Designing a minibinder against ribosomal silencing factor RsfS

Target, RsfS from Micrococcaceae: MAITELVLSELRTAASAAADKLATNIVGLDVGERLGITDAFLVCSAPSERQIGAIVDEVERQLKEQHDSSPLRREGRGSGTWVLLDYGHMVVHVQHEEERAVYGLDRLYADVAKVDLQLPAEQ

Starting binder, 89 residues: SKEIEKREEKLIDKALKHFVEFYKIIKENNDFSEDEFDEKVENLAVIFALIAATRLADILGKEDEEKIEKLKEKLVKLFMKEAKKERKR

Co-folded model of the target and the binder:
Amino acid sequence: MAITELVLSELRTAASAAADKLATNIVGLDVGERLGITDAFLVCSAPSERQIGAIVDEVERQLKEQHDSSPLRREGRGSGTWVLLDYGHMVVHVQHEEERAVYGLDRLYADVAKVDLQLPAEQ
Amino acid sequence: SKEIEKREEKLIDKALKHFVEFYKIIKENNDFSEDEFDEKVENLAVIFALIAATRLADILGKEDEEKIEKLKEKLVKLFMKEAKKERKR
């Protein structure tokens, strides 16, 4: 595990923003040693495109307000059922619940360290 | 330089390996039609290509958005070519 305090702080802000918009299955993954192309993933889910959009907007808003951080790139796939926000050392995935099960990000990274997101236990 | 080329190759290789791992997860855990499966694979390829292109731009000196998009497109082609090989195995 090698994520910095800055990355950890940004992950926690993004996770809180996602939770504020009722995202589910919010998981932070310390992928840097295994993946090598970024340091961390934040993965969360929602049951509709509308809620995915609300989560994305809130994540961007809070990261900008609290950390002056904006995504380097964004990508949307599956007609809005998977949105990616690439912050460089952190990548945020907001997926429709059904897409979450299909791609299996949780399964591929089941053995990497999970980040302590400091969220309420009910997620 | 040779150091930059080595870092670039290592990054691309890691991204390609992770793409293949996800390809196998999608294939093993779902019973999609060929068209649905191809769509999921392309979505995966685009996502991993974007992440990899972002890191390549950093290694290459923070190139502009047009160059990053071209890197992403090149990587998508690479990942989709590898997916076709995996399908035939």

The site combines a hydrophobic patch on the target's strands (Phe41, Trp82, Leu84, Val91), nearby charges (Arg73, Glu75, Asp86), a loop carrying Ile37, and a helical stretch containing Tyr103 and Leu108. The binder lays its first two helices across this surface, and its third reaches the charges. All structures and binding outcomes here are computed, and none has been measured. Each round makes substitutions in the best binder so far, called the parent.

Round 1 looks at leucine 11 to alanine, asparagine 43 to glutamine and leucine 44 to isoleucine. The prediction is greatly reduced binding. In the parent, Leu11 rests on target Ile37, Asn43 hydrogen-bonds to target Arg77 and Tyr103, and Leu44 lies against that tyrosine. The variant has no reliable pose, so the damage cannot be located.

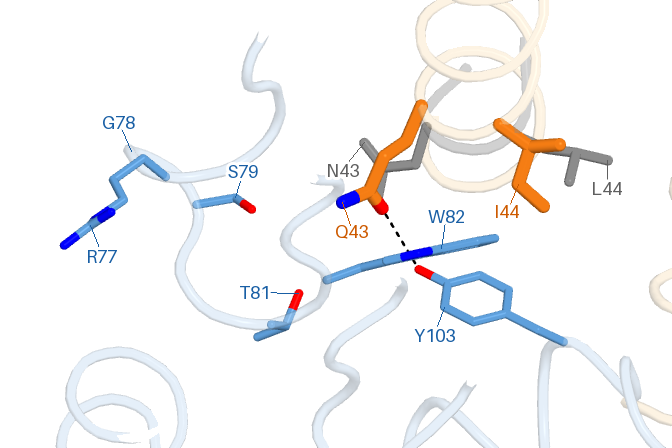
Asparagine 43 to glutamine and leucine 44 to isoleucine near target Arg77, Trp82 and Tyr103, with old side chains gray, new ones orange and target residues blue. These views use one predicted model apiece and draw its polar contacts as dashes; the description keeps to bonds found in a majority of the models.

In round 2, predicted binding, given alanine 15 to tyrosine, isoleucine 47 to tyrosine and glutamate 65 to tyrosine, stays level. Binder Tyr15 packs against target Ile37, and Tyr47 keeps contact with target Trp82 and Leu84 while hydrogen-bonding to the Trp82 backbone. Binder Tyr65 gives up a salt bridge to target Arg73, so gains and losses may cancel.

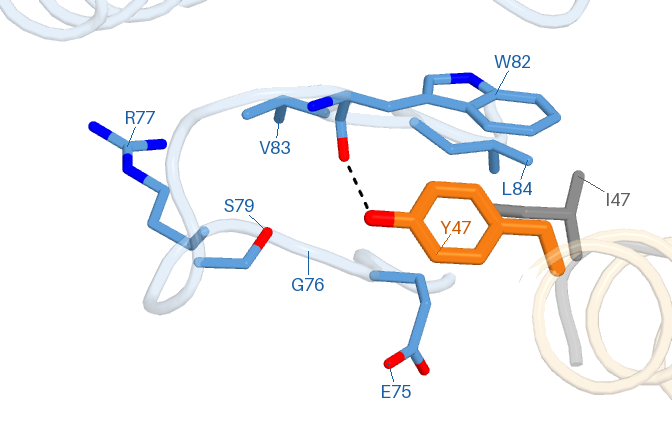
Isoleucine 47 to tyrosine beside target Glu75, Trp82 and Leu84.

If round 3's lysine 14 to glutamate, isoleucine 26 to leucine and phenylalanine 48 to methionine were adopted, binding would probably be little changed. Positions 14 and 48 only graze the target to begin with. Binder Leu26 keeps the hydrophobic contact with target Tyr103 and adds Val102, while binder Lys40 loses a backbone hydrogen bond to Tyr103.

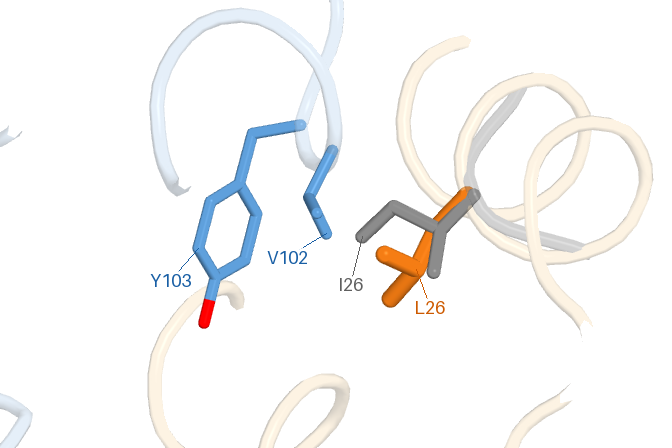
Isoleucine 26 to leucine beside target Val102 and Tyr103.

Once round 4 introduces isoleucine 26 to valine and lysine 72 to leucine, the modelled interaction weakens. No dependable pose emerges. Valine has less reach toward target Tyr103, and leucine cannot keep the salt bridge to target Glu75, so either could be responsible.

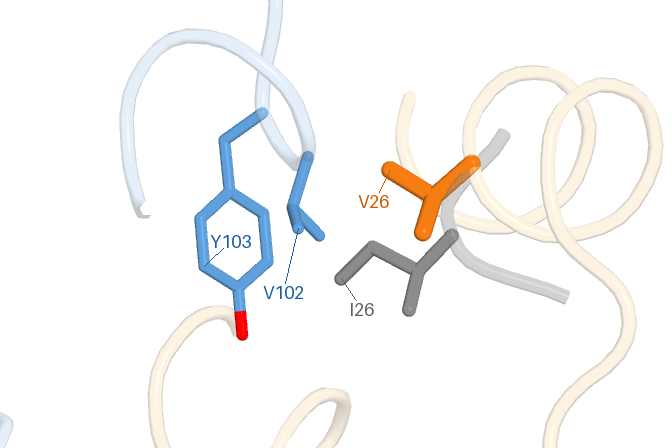
Isoleucine 26 to valine beside target Val102 and Tyr103.

When round 5 puts asparagine 43 to tyrosine and leucine 44 to aspartate into the parent, predicted binding declines sharply. The model cannot place this variant with confidence. Both original residues touch target Tyr103, and added bulk or a poorly solvated charge may be unwelcome there.

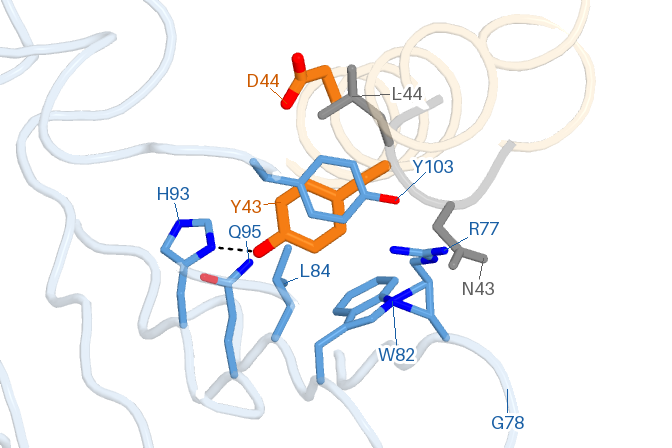
Asparagine 43 to tyrosine and leucine 44 to aspartate near target Arg77, Trp82 and Tyr103.

Round 6 tries lysine 40 to valine, leucine 50 to glutamine and lysine 72 to arginine. The predicted effect is reduced binding. The pose is again uncertain. Arginine preserves the charge facing target Glu75, and glutamine adds polarity beside Arg73 and Glu75. Valine forfeits the salt bridge to target Glu99, a plausible but unproven cause.

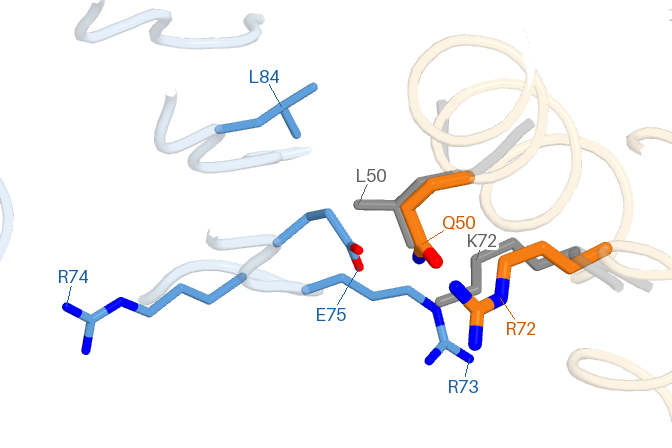
Leucine 50 to glutamine and lysine 72 to arginine near target Arg73 and Glu75.

In round 7, computed binding, given isoleucine 25 to phenylalanine and leucine 50 to serine, rises greatly. On the first helix, Ile25 touches only target Leu108, whereas the broad phenylalanine ring also covers Gly104 and Arg107. On the second, the small, polar serine releases target Arg73 but stays against Glu75. Binder Arg55 also gains a salt bridge to target Asp86 and a hydrogen bond to the Gly88 backbone. The substitutions share the credit, and this design becomes the parent.

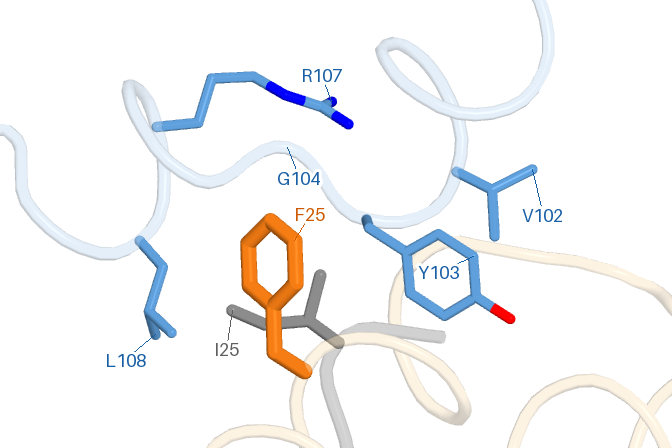
Isoleucine 25 to phenylalanine among target Gly104, Arg107 and Leu108.

If round 8's alanine 15 to aspartate, phenylalanine 22 to valine and glutamate 69 to methionine were made, binding would probably be much the same. Binder Val22 loses target Leu105, and Met69 loses both a salt bridge to target Arg73 and a repulsion from Glu75. New contact between binder Asp15 and target Ile37 may partly compensate.

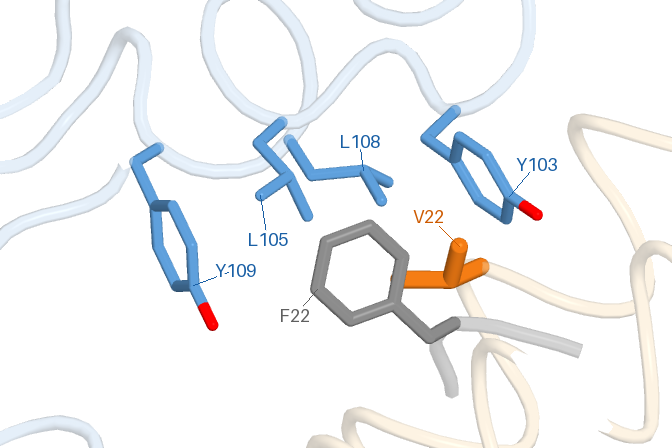
Phenylalanine 22 to valine near target Tyr103, Leu105 and Leu108.

Once round 9 brings in lysine 14 to asparagine, phenylalanine 22 to isoleucine and asparagine 43 to glycine, the predicted interaction weakens. Binder Ile22 holds target Leu108 but loses Tyr103 and Leu105. Binder Asn14 leaves target Gly36 and only brushes Leu35, and Gly43 makes no lasting contact. The interface thins in several places, with no single cause isolated.

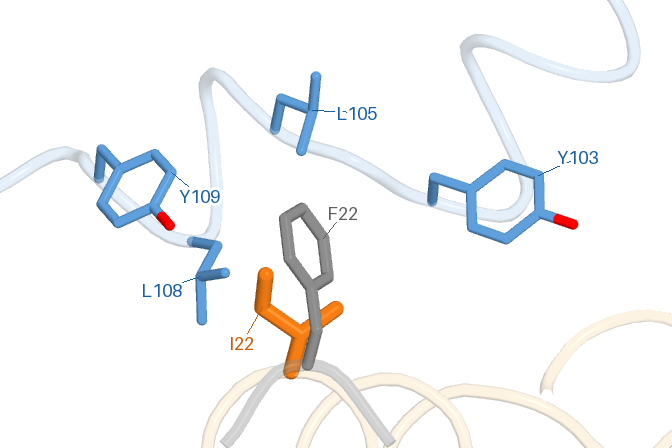
Phenylalanine 22 to isoleucine near target Tyr103, Leu105 and Leu108.

When lysine 40 to glutamate and arginine 55 to glutamine enter the parent in round 10, modelled binding declines steeply. Binder Gln55 still hydrogen-bonds to the backbone of target Ile37 and Gly88, and Glu40 still touches target Tyr103. However, the salt bridges to target Glu99 and Asp86 both vanish, which suggests that positive charge matters at one or both positions.

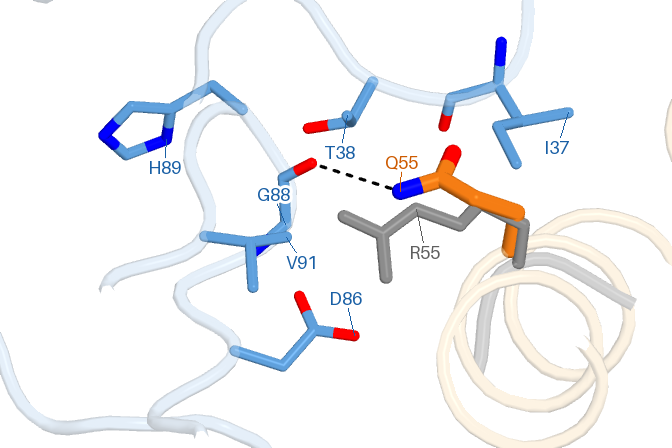
Arginine 55 to glutamine near target Ile37, Asp86 and Gly88.

Round 11 examines glutamate 21 to aspartate and threonine 54 to glutamate. The prediction is essentially no effect on binding. The shorter Asp21 loses the salt bridge to target Arg34, while Glu54 adds target Arg73 to threonine's contact with Leu72. These effects may offset each other.

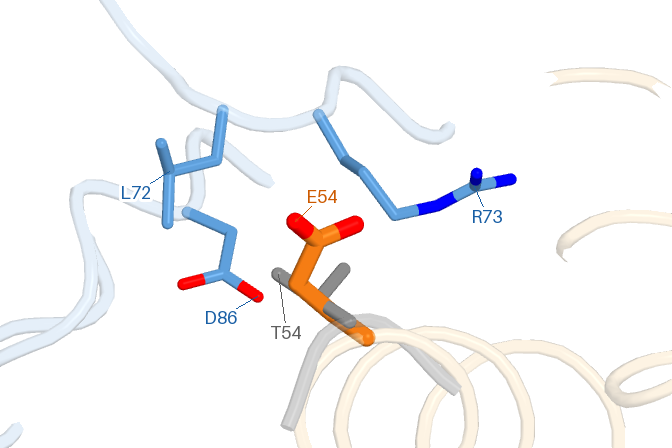
Threonine 54 to glutamate near target Leu72, Arg73 and Asp86.

In round 12, predicted binding, given isoleucine 26 to methionine, stays level. Methionine leans on target Tyr103 as isoleucine does, so the two hydrophobic side chains seem interchangeable. New hydrogen bonds from binder Asn30 and Asn43 bring no evident benefit.

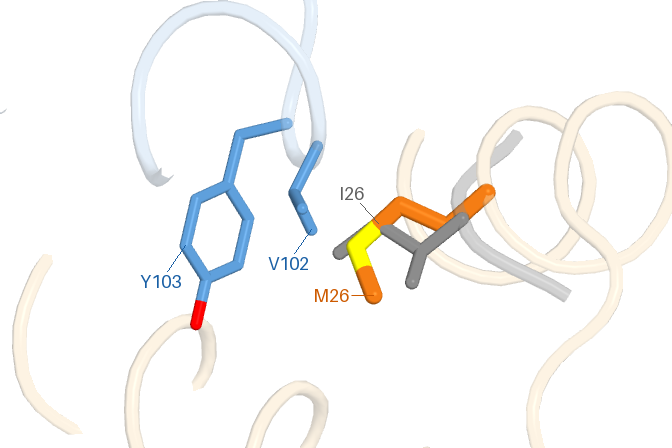
Isoleucine 26 to methionine beside target Val102 and Tyr103.

If round 13's phenylalanine 22 to isoleucine, phenylalanine 32 to leucine and asparagine 43 to glycine were made, binding would probably be about unchanged. Binder Ile22 again keeps only target Leu108, and Leu32 slips away from target Val102, but binder Phe25 and Asn30 pick up target Tyr103 and Val102 respectively. Ile22 and Gly43 are therefore not always costly.

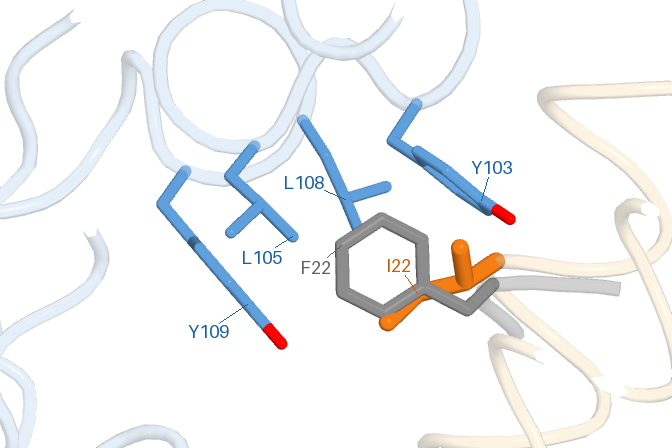
Phenylalanine 22 to isoleucine beside target Tyr103, Leu105 and Leu108.

Once round 14 introduces lysine 40 to glutamate, isoleucine 47 to valine and arginine 55 to valine, the computed interaction weakens severely. No trustworthy pose results. As in round 10, the positive partners of target Glu99 and Asp86 are gone, and the shorter Val47 may also cover target Trp82 and Leu84 less well.

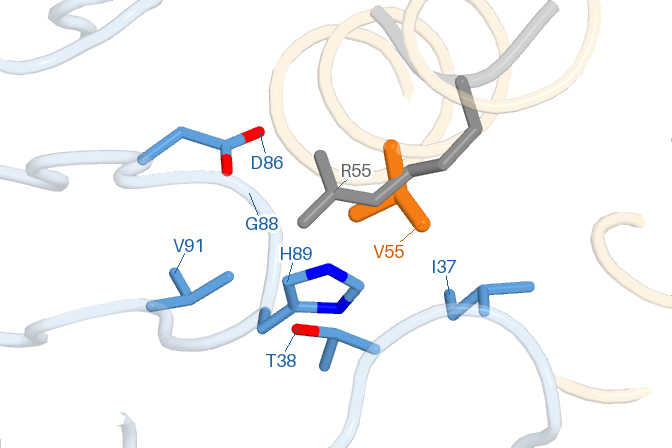
Arginine 55 to valine, laid onto the parent's pose, near target Ile37, Asp86 and Gly88.

When round 15 introduces threonine 54 to glutamate alone, predicted binding improves. Glutamate keeps the contact with target Leu72 and has the length and charge to form a salt bridge with Arg73. Binder Ser50 also gains a hydrogen bond to target Glu75. In hindsight, Asp21 probably masked this benefit in round 11. This design becomes the parent.

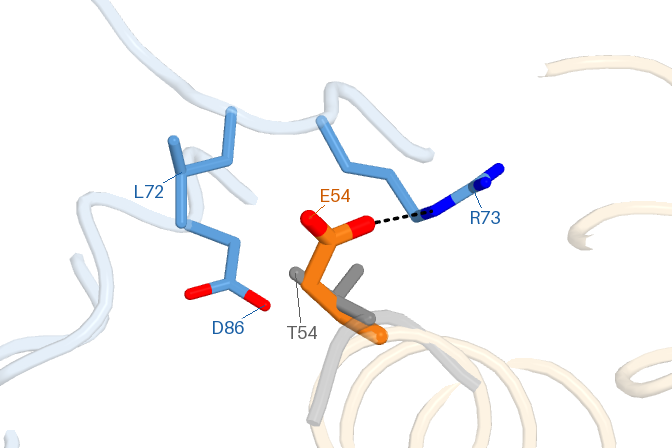
Threonine 54 to glutamate beside target Leu72, Arg73 and Asp86.

Round 16 looks at serine 1 to asparagine and isoleucine 47 to methionine. The prediction is no real change in binding. Position 1 stays clear of the target. Binder Met47 covers target Glu75, Trp82 and Leu84 as isoleucine does, and losing target Arg77 seems to cost little.

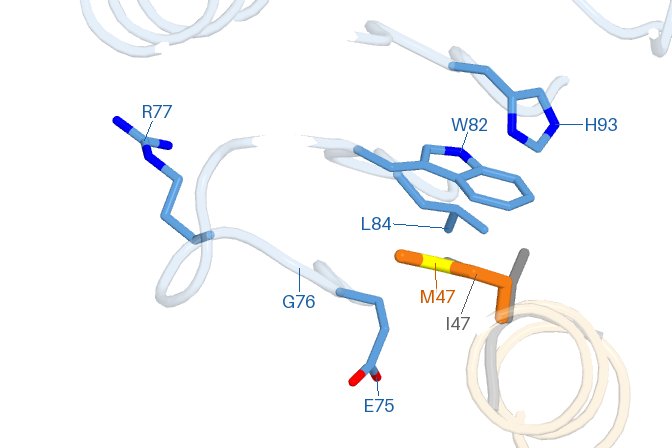
Isoleucine 47 to methionine near target Glu75, Arg77, Trp82 and Leu84.

In round 17, modelled binding, given lysine 14 to asparagine, leucine 44 to glycine and isoleucine 47 to methionine, rises. Binder Asn14 and His18 now hydrogen-bond to the backbone of target Leu35. Glycine removes a leucine that only skims target Tyr103 in this parent, perhaps making room, since binder Phe22 reaches target Trp82 and Phe25 reaches Tyr103. Binder Met47 behaves as in round 16, and Asn14 also appears in round 9's decline, so the gain may depend on the combination. All three are kept.

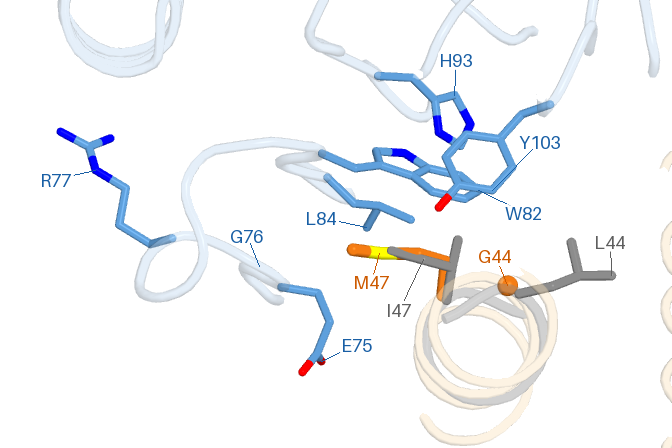
Isoleucine 47 to methionine and leucine 44 to glycine near target Trp82, Leu84 and Tyr103.

The best design overall carries Asn14, Phe25, Gly44, Met47, Ser50 and Glu54. It has a confidently modelled interface and is predicted to bind far better than the starting binder.

Final binder: SKEIEKREEKLIDNALKHFVEFYKFIKENNDFSEDEFDEKVENGAVMFASIAAERLADILGKEDEEKIEKLKEKLVKLFMKEAKKERKR

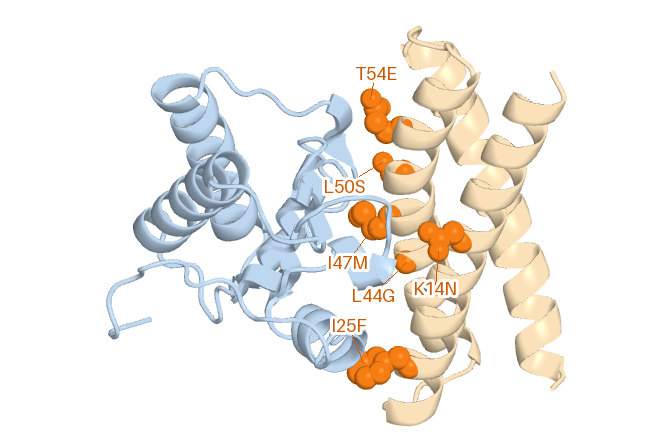
The final complex, with the target pale blue, the binder pale orange and the side chains that differ from the start as orange spheres.

The predictions favor a hydrophobic center bordered by matched charges. Binder positions 22, 25 and 26 cover the target's surface from Tyr103 to Leu108, with phenylalanine favored at 25, smaller hydrophobic residues sometimes tolerated at 22, and isoleucine, leucine or methionine acceptable at 26. Binder Ile51 and a sizable hydrophobic residue at 47 cover the strands around target Leu84. The best model also has small residues at binder positions 44 and 50 and asparagine at 14, though none of these is tested alone.

At the rim, the predictions favor binder Lys40 facing target Glu99, Arg55 facing Asp86, Lys72 facing Glu75, and Glu21 facing Arg34. Binder Glu54, the one gain isolated by a single substitution, joins Glu65 and Glu69 around target Arg73. The predictions argue most strongly against removing the positive charges at 40 and 55 together, and against pairing a larger residue at 43 with isoleucine or aspartate at 44. More tentatively, they discourage shortening Glu21.